A nanobody against a STAS domain-containing protein

The starting design was a 112-residue nanobody (VHH) set against the helices and loops of a STAS domain-containing protein from Geodermatophilaceae. All structures and binding outcomes here came from computation, with nothing measured.

Target sequence, possibly one domain of the protein: MTTTPAGRGIVRLLNTADGRALCLAGEVDADAVDAFLRRYGREPVRVDRIDAGSVTWLSEPAVDLVLDHLDAAGRAGRPVACSGPPQVRRLLAGGHASRTVPTEEGPAHPWT

Starting nanobody: EVQLVESGGGLVQAGGSLRLSCVASGIDVSESYLAWYRQPPGNERDWVATIGAGGIYYADSVKGRFTVSRDNAKNTLYLQMNSLEPEDTATYYCWDSYDDIWGQGTLVTVSS

Folding the sequences together gives this model.
């Protein structure tokens, strides 16, 4: 439903023959994330992959959205690959590094 | 180029322990989204544990017996397996979500 101008970011769920994908493209700002959450709800949904291959930049809320979906898949025991260019991976690692990361016996932080 | 190499598998008596290693190159284990899976003979690949943004998650069948940890200086992910049972017999794989890369696997055989 959303029309995206050149360079403007988008987040959507696509149902494909290969399964459901969380797709991000462009400069994904807080407004794009908020629009996604209003449409699909705030709880992570089941996805089979995350495709950030056309992302040029992720805002902090967009990083959180991606990581929340990865964590939900991880808790469910599903291998959900998250593709993206190197700059996107660096942003995800930065957000990942800012979260509580358990040590060896790591606390169970299902939520914080 | 991203590579994951598992090692540490072998034959062990029930009740015994093993520690598996997954040595990574081309990525930084401390900033990665990684998991352990296992494939019992003749069966599908089953999830074992994930080290993710929100914590470390374990399959119910291994909780309390298996522990995941990282050694950032060696760029290595570990799986400490205690109180092993014959049902733990499988080829164990590590997996990197960001690159969708699997290791070659290391065979663990637990004899009764």
């Amino acid at each position: 439903m959303t029309t995206t101008p050149a360079g403007r970011g988008i987040v959507r769920l696509l149902n494909t023959a290969d399964g459901r994908a969380l797709c991000l493209a462009g400069e994904v700002d807080a407004d794009a994330v908020d629009a996604f959450l209003r449409r699909y709800g705030r709880e992570p949904v089941r996805v089979d992959r995350i495709d950030a291959g056309s992302v040029t930049w992720l805002s902090e809320p967009a990083v959180d959205l991606v990581l929340d979906h990865l964590d939900a898949a991880g808790r469910a025991g599903r291998p959900v690959a998250c593709s993206g260019p190197p700059q996107v991976r660096r942003l995800l690692a930065g957000g990942h590094a800012s979260r509580t990361v358990p040590t060896e016996e790591g606390p169970a932080h299902p939520w914080t | 180029e991203v590579q994951l190499v598992e090692s540490g598998g072998g034959l062990v008596q029930a009740g015994g322990s093993l520690r598996l290693s997954c040595v990574a190159s081309g990525i930084d284990v401390s900033e990665s989204y990684l998991a352990w899976y296992r494939q019992p003979p003749g069966n599908e690949r089953d999830w074992v544990a994930t080290i993710g943004a929100g914590g470390i998650y374990y399959a119910d069948s291994v909780k309390g017996r298996f522990t995941v940890s990282r050694d950032n200086a060696k760029n290595t992910l570990y799986l400490q397996m205690n109180s092993l049972e014959p049902e733990d017999t499988a080829t164990y794989y590590c997996w990197d979500s960001y690159d969708d890369i699997w290791g070659q696997g290391t065979l663990v055989t637990v004899s009764s």

Numbering runs sequentially along each chain, without an antibody scheme. In CDR1, Tyr33 lay on the target's Leu70, while CDR2 spanned the target's Asp71, Gly74, Arg75 and His96. CDR3 followed the target's Pro79 to Cys82 loop and reached its Arg89 and Leu92. Framework residues Tyr37 and Trp47 rested on the target's Pro79 and Gly77, respectively. Each mutant was built from, and compared with, the best design so far, the incumbent.

Mutant 1. The variant with threonine in place of Gly52 and phenylalanine in place of Tyr57 showed better predicted binding. Gly52 had only grazed the target's His96, whereas threonine packed against the target's Asp71 and hydrogen-bonded to it. Phe57 kept the contact with the target's Arg75 and added Gly74. The pose shifted, and Tyr98 lost its backbone hydrogen bond to the target's Arg89. Neither swap could be credited alone, and both were carried forward.

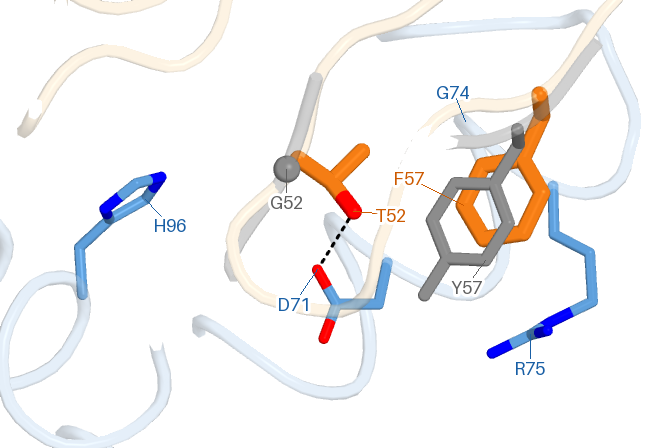
Thr52 and Phe57 near the target's Asp71, Gly74 and Arg75, with old side chains gray, new ones orange and target residues blue. In every panel, a dashed line is a polar contact in that particular model; a bond that most other predictions lack is treated as absent in the text.

Mutant 2. The short version for aspartate in place of both Ser32 and Tyr33, with asparagine in place of Phe57: much worse binding was predicted. No reliable pose emerged. Ser32 had contributed little contact, but Tyr33 had packed against the target's Leu70 and Pro79 and hydrogen-bonded to the backbone of Leu70 and Gly74. Small polar side chains probably could not cover the surface that the rings had.

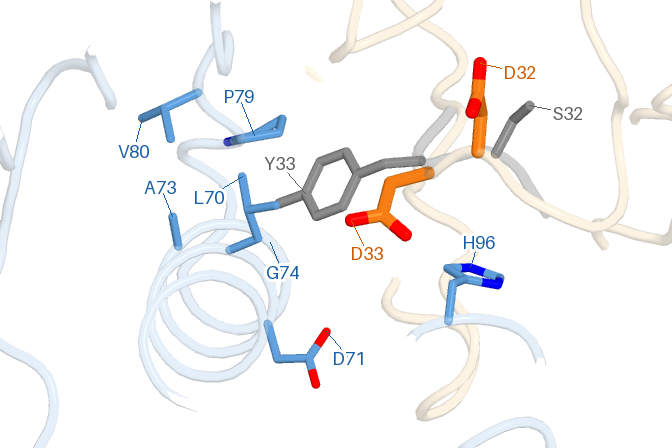
Asp32 and Asp33, laid onto the earlier pose, near the target's Leu70, Gly74 and His96.

Mutant 3. Methionine in place of Phe57 was predicted to destabilize the complex severely. The ring had rested on the target's Gly74 and Arg75, and without it the nanobody could not be placed with confidence. A flat ring may suit this shallow helix surface better than a flexible chain, though that hardly explained so large a drop.

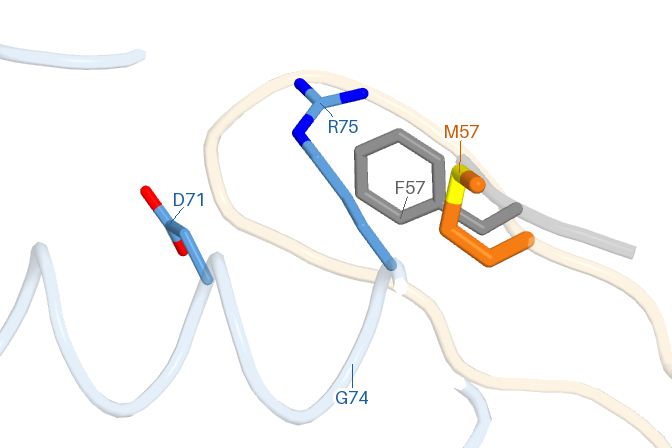
Methionine in place of Phe57, beside the target's Asp71, Gly74 and Arg75.

Mutant 4. The variant with isoleucine in place of Ala53 showed poorer predicted binding. Alanine had touched the target's His96 and Arg99, with a backbone hydrogen bond to His96. Isoleucine kept the His96 packing and reached the target's Leu67, but lost the bond and the Arg99 contact. Branching next to the backbone may have made it an awkward fit.

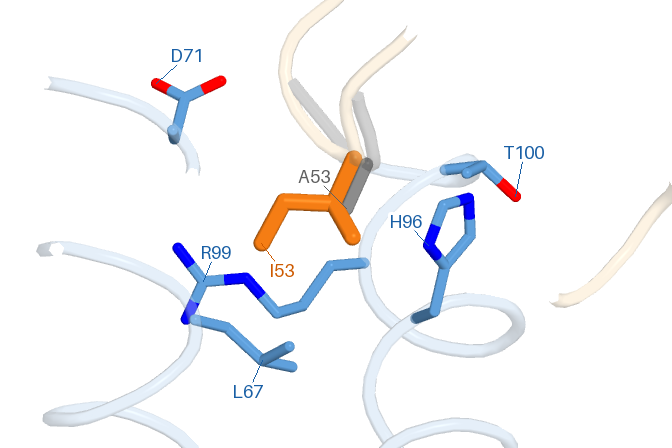
Isoleucine in place of Ala53, near the target's Leu67, His96 and Arg99.

Mutant 5. The short version for leucine in place of Tyr33, tyrosine in place of Thr52 and tryptophan in place of Tyr98: predicted binding was far weaker. No dependable pose was found. Tyr33's hydroxyl was gone, and larger rings had to fit where Thr52 had met the target's Asp71 and Tyr98 its Leu70, Cys82, Arg89 and Leu92. Crowding was plausible, but the effects could not be separated.

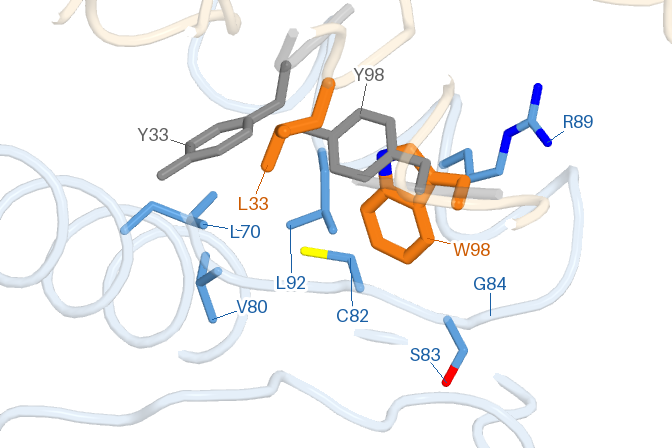
Leu33 and Trp98 near the target's Leu70, Cys82, Arg89 and Leu92.

Mutant 6. Alanine in place of Ser32, with arginine in place of both Tyr33 and Tyr98, was predicted to destabilize the complex greatly. The pose was again uncertain. Both tyrosines had covered largely nonpolar surface, probably a poor home for charge, and Arg98 might also have been repelled by the target's Arg89.

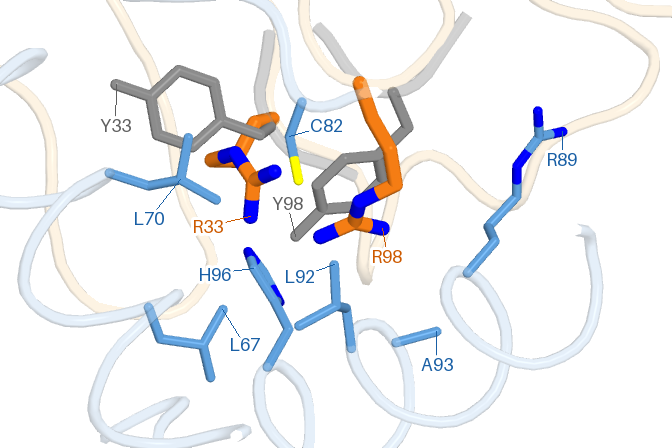
Arg33 and Arg98, laid onto the earlier pose, near the target's Leu70, Cys82 and Arg89.

Mutant 7. The variant with leucine in place of Ala53, arginine in place of Gly54 and serine in place of Gly55 showed better predicted binding. Leu53 kept the backbone hydrogen bond to the target's His96 and packed against its Leu67, Leu92 and His96. Where Gly54 had scarcely met the target, arginine formed salt bridges with Asp68 and Asp71 and hydrogen-bonded to the backbone of Leu67, despite lying near the target's positive Arg99. Ser55 only brushed the target's Thr103. The pose shifted, bringing Phe57 onto the target's Asp71. Nonpolar packing and charge pairing probably both helped, and all three swaps joined the incumbent.

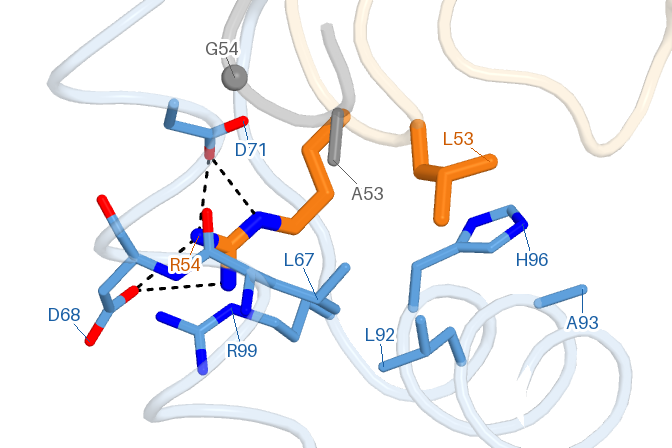
Leu53 and Arg54 among the target's Leu67, Asp68, Asp71, Leu92 and His96.

Mutant 8. The short version for isoleucine in place of Leu53 and glycine in place of Phe57: worse modelled binding. In a shifted pose, Ile53 retained only packing on the target's His96, losing the backbone bond and the reach to Leu67 and Leu92. Gly57 made no lasting contact. Either loss could have mattered, although here a pose survived without the ring.

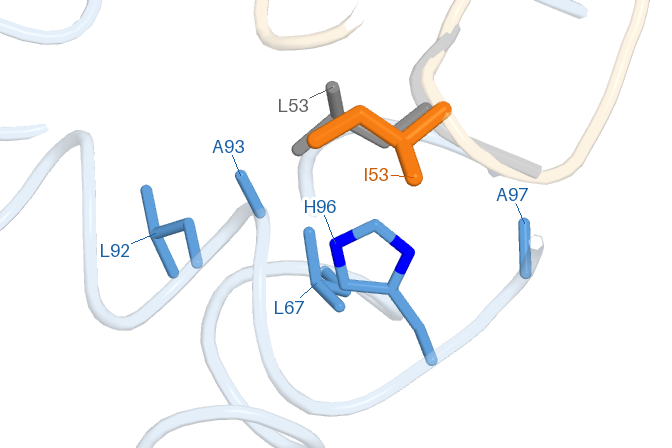
Isoleucine in place of Leu53, near the target's Leu67, Leu92 and His96.

Mutant 9. Phenylalanine in place of Thr50, with glutamate in place of both Phe57 and Ser97, was predicted to destabilize the complex sharply. No trustworthy pose was found. Thr50 had sat against the target's Gly74, and Ser97 had hydrogen-bonded to the backbone of its Val80 and Cys82. Both sites may have lacked room, while Glu57 put a negative charge where the ring had touched the target's Asp71.

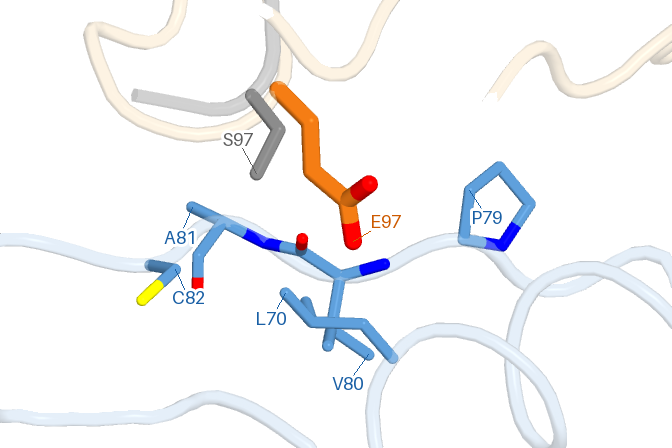
Glu97, laid onto the earlier pose, beside the target's Val80, Ala81 and Cys82.

Mutant 10. The variant with asparagine in place of Asp100 showed essentially unchanged predicted binding. Either side chain packed against the target's Ala81, a contact that needs no charge. The binder's neighboring Asp99 lost its salt bridge to the target's Arg89 at no evident net cost. The incumbent kept Asp100.

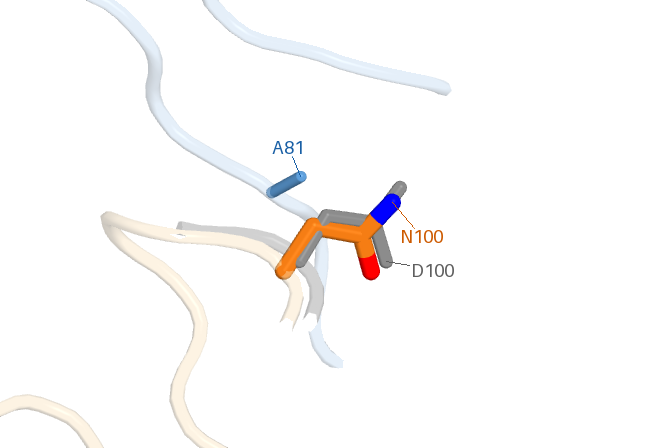
Asparagine in place of Asp100, beside the target's Ala81.

Mutant 11. The short version for glutamine in place of Ser97: much worse computed binding. Glutamine still bonded to the target's Val80 backbone but lost serine's hydrogen bonds to Cys82, including the backbone-to-backbone pairing. The pose moved, and although Leu53 reached the target's Ala93, Tyr33 lost its contacts with Gly74 and Pro79, and Thr50 came off Gly74. The longer side chain seemed to lever the interface out of register.

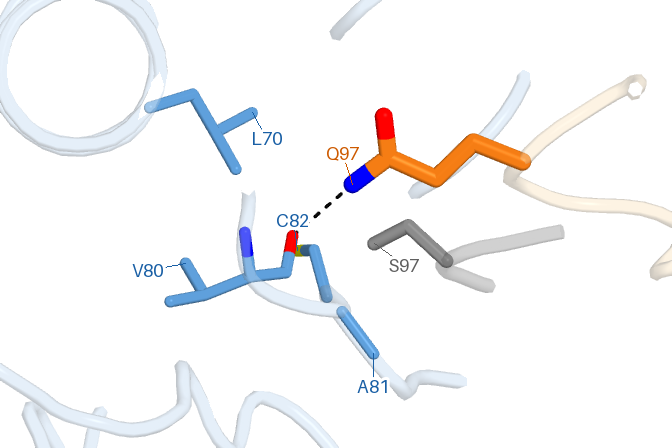
Glutamine in place of Ser97, near the target's Val80 and Cys82.

Mutant 12. Leucine in place of Tyr33 was predicted to destabilize the complex. It still packed against the target's Leu70, but missed Pro79 and had no hydroxyl to offer the backbone of Leu70 and Gly74. Leu53 also lost its packing on the target's His96. Nonpolar bulk apparently did only part of tyrosine's job.

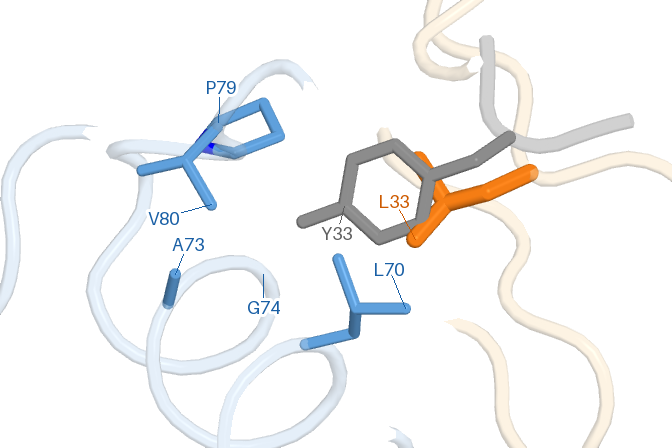
Leucine in place of Tyr33, near the target's Leu70, Gly74 and Pro79.

Mutant 13. The variant with valine in place of Phe57 and arginine in place of Tyr98 showed far poorer predicted binding. Its placement was too uncertain to read contacts from. Valine offered less surface to the target's Gly74 and Arg75, and arginine brought positive charge toward the target's Arg89. Either could have been responsible.

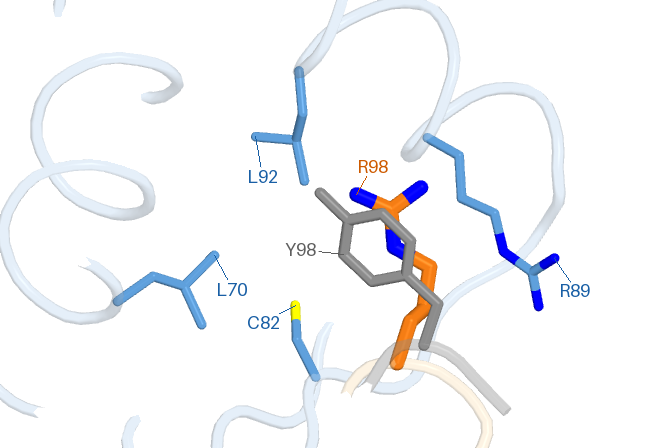
Arg98, laid onto the earlier pose, near the target's Cys82, Arg89 and Leu92.

Mutant 14. The short version for methionine in place of Thr52: far worse binding was predicted. Methionine touched the target's Asp71 but lost threonine's hydrogen bond to it. As the pose shifted, Thr50 left the target's Gly74, and Leu53 left its Leu67 and Leu92. The longer chain probably displaced CDR2, costing more than the bond alone.

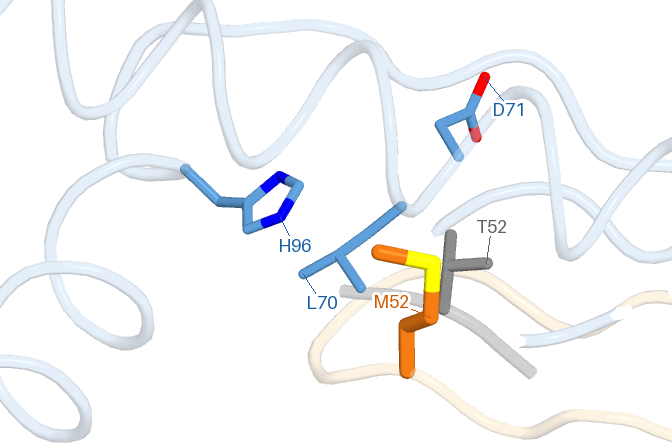
Methionine in place of Thr52, near the target's Leu70, Asp71 and His96.

Mutant 15. Phenylalanine in place of Tyr98 was predicted to stabilize the complex. The ring kept its packing against the target's Cys82, Arg89 and Leu92, and the backbone hydrogen bond to Arg89 returned. Tyrosine's hydroxyl had shown no bonding partner, so removing it may have let the ring settle more comfortably. This mutant became the incumbent.

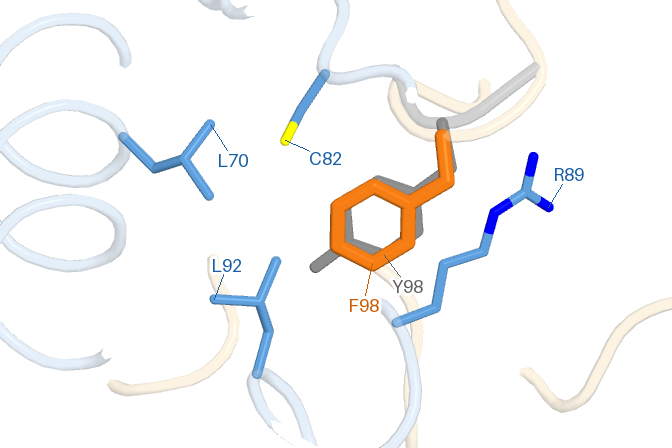
Phenylalanine in place of Tyr98, among the target's Cys82, Arg89 and Leu92.

Mutant 16. The variant with phenylalanine in place of Tyr58 and histidine in place of Phe98 showed poorer predicted binding. Position 58 stayed clear of the target either way, making His98 the likelier cause. The smaller, more polar ring gained a hydrogen bond to the target's Cys82 backbone and still touched Arg89, but lost the packing on Cys82 and Leu92 and the backbone bond to Arg89.

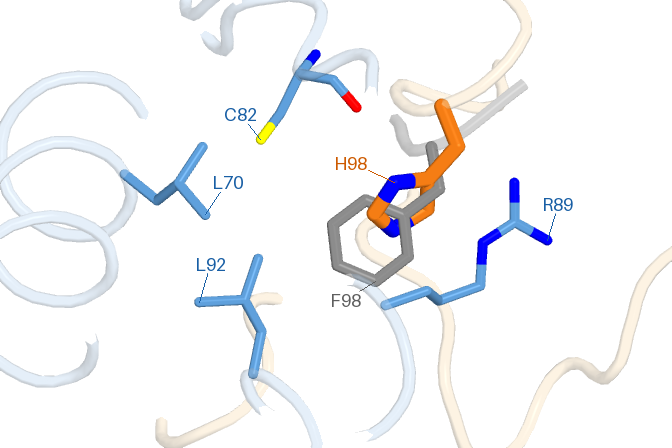
Histidine in place of Phe98, near the target's Cys82, Arg89 and Leu92.

Mutant 17. The short version for glutamate in place of Tyr33, proline in place of Thr50 and isoleucine in place of Phe57: predicted binding was much weaker. Glu33 kept only packing on the target's Leu70, Pro50 lost threonine's hydrogen bond to the target's Gly74 backbone, and Ile57 no longer reached Asp71. With the pose shifted, Trp47 left the target's Pro79, and Arg54 and Ser97 lost bonds to the target's backbone at Leu67 and Cys82, respectively. The damage was too widespread to pin on one swap.

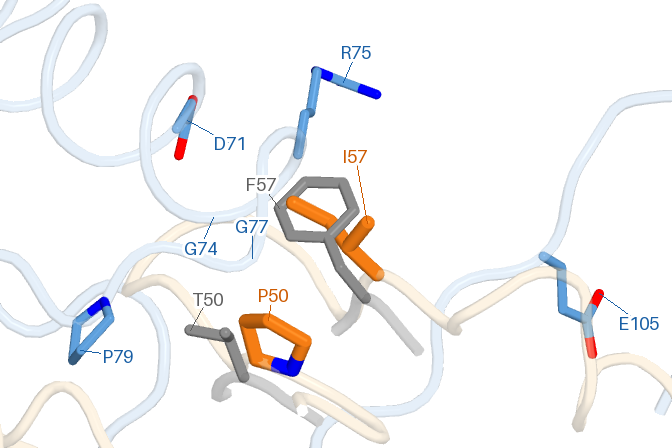
Pro50 and Ile57 near the target's Asp71, Gly74 and Arg75.

The best design overall was mutant 15, carrying Thr52, Leu53, Arg54, Ser55, Phe57 and Phe98. Its interface was modelled with confidence, and it was predicted to bind far better than the starting nanobody.

Final sequence: EVQLVESGGGLVQAGGSLRLSCVASGIDVSESYLAWYRQPPGNERDWVATITLRSIFYADSVKGRFTVSRDNAKNTLYLQMNSLEPEDTATYYCWDSFDDIWGQGTLVTVSS

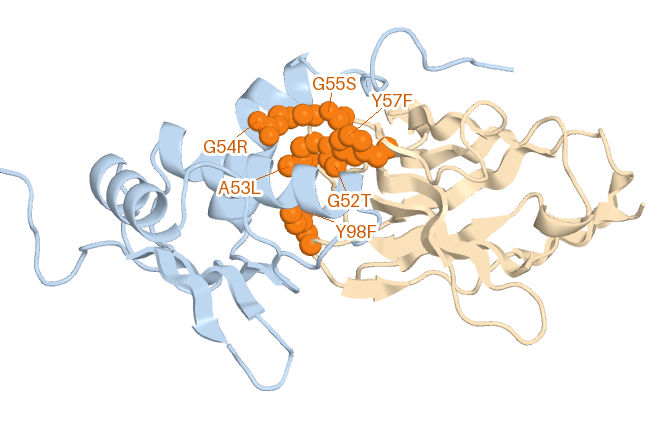
The whole final complex, with the target pale blue, the binder pale orange and side chains that differ from the start as orange spheres.

For this target, the predictions favored tyrosine at binder position 33, offering both a ring and a hydroxyl, and phenylalanine at 57 and 98, over the target's Gly74 and Arg75 and against its Cys82, Arg89 and Leu92, respectively. They favored small hydroxyl-bearing residues at the close approaches: Thr52 by the target's Asp71, Ser97 along its Val80 to Cys82 backbone and, less certainly, Thr50 at its Gly74. Leu53 on the target's leucines and Arg54 at its Asp68 and Asp71 were favored together, though never tested singly. They disfavored long side chains at 52 and 97, isoleucine at 53, and giving up the rings at 33, 57 or 98 for aliphatic, polar or charged replacements.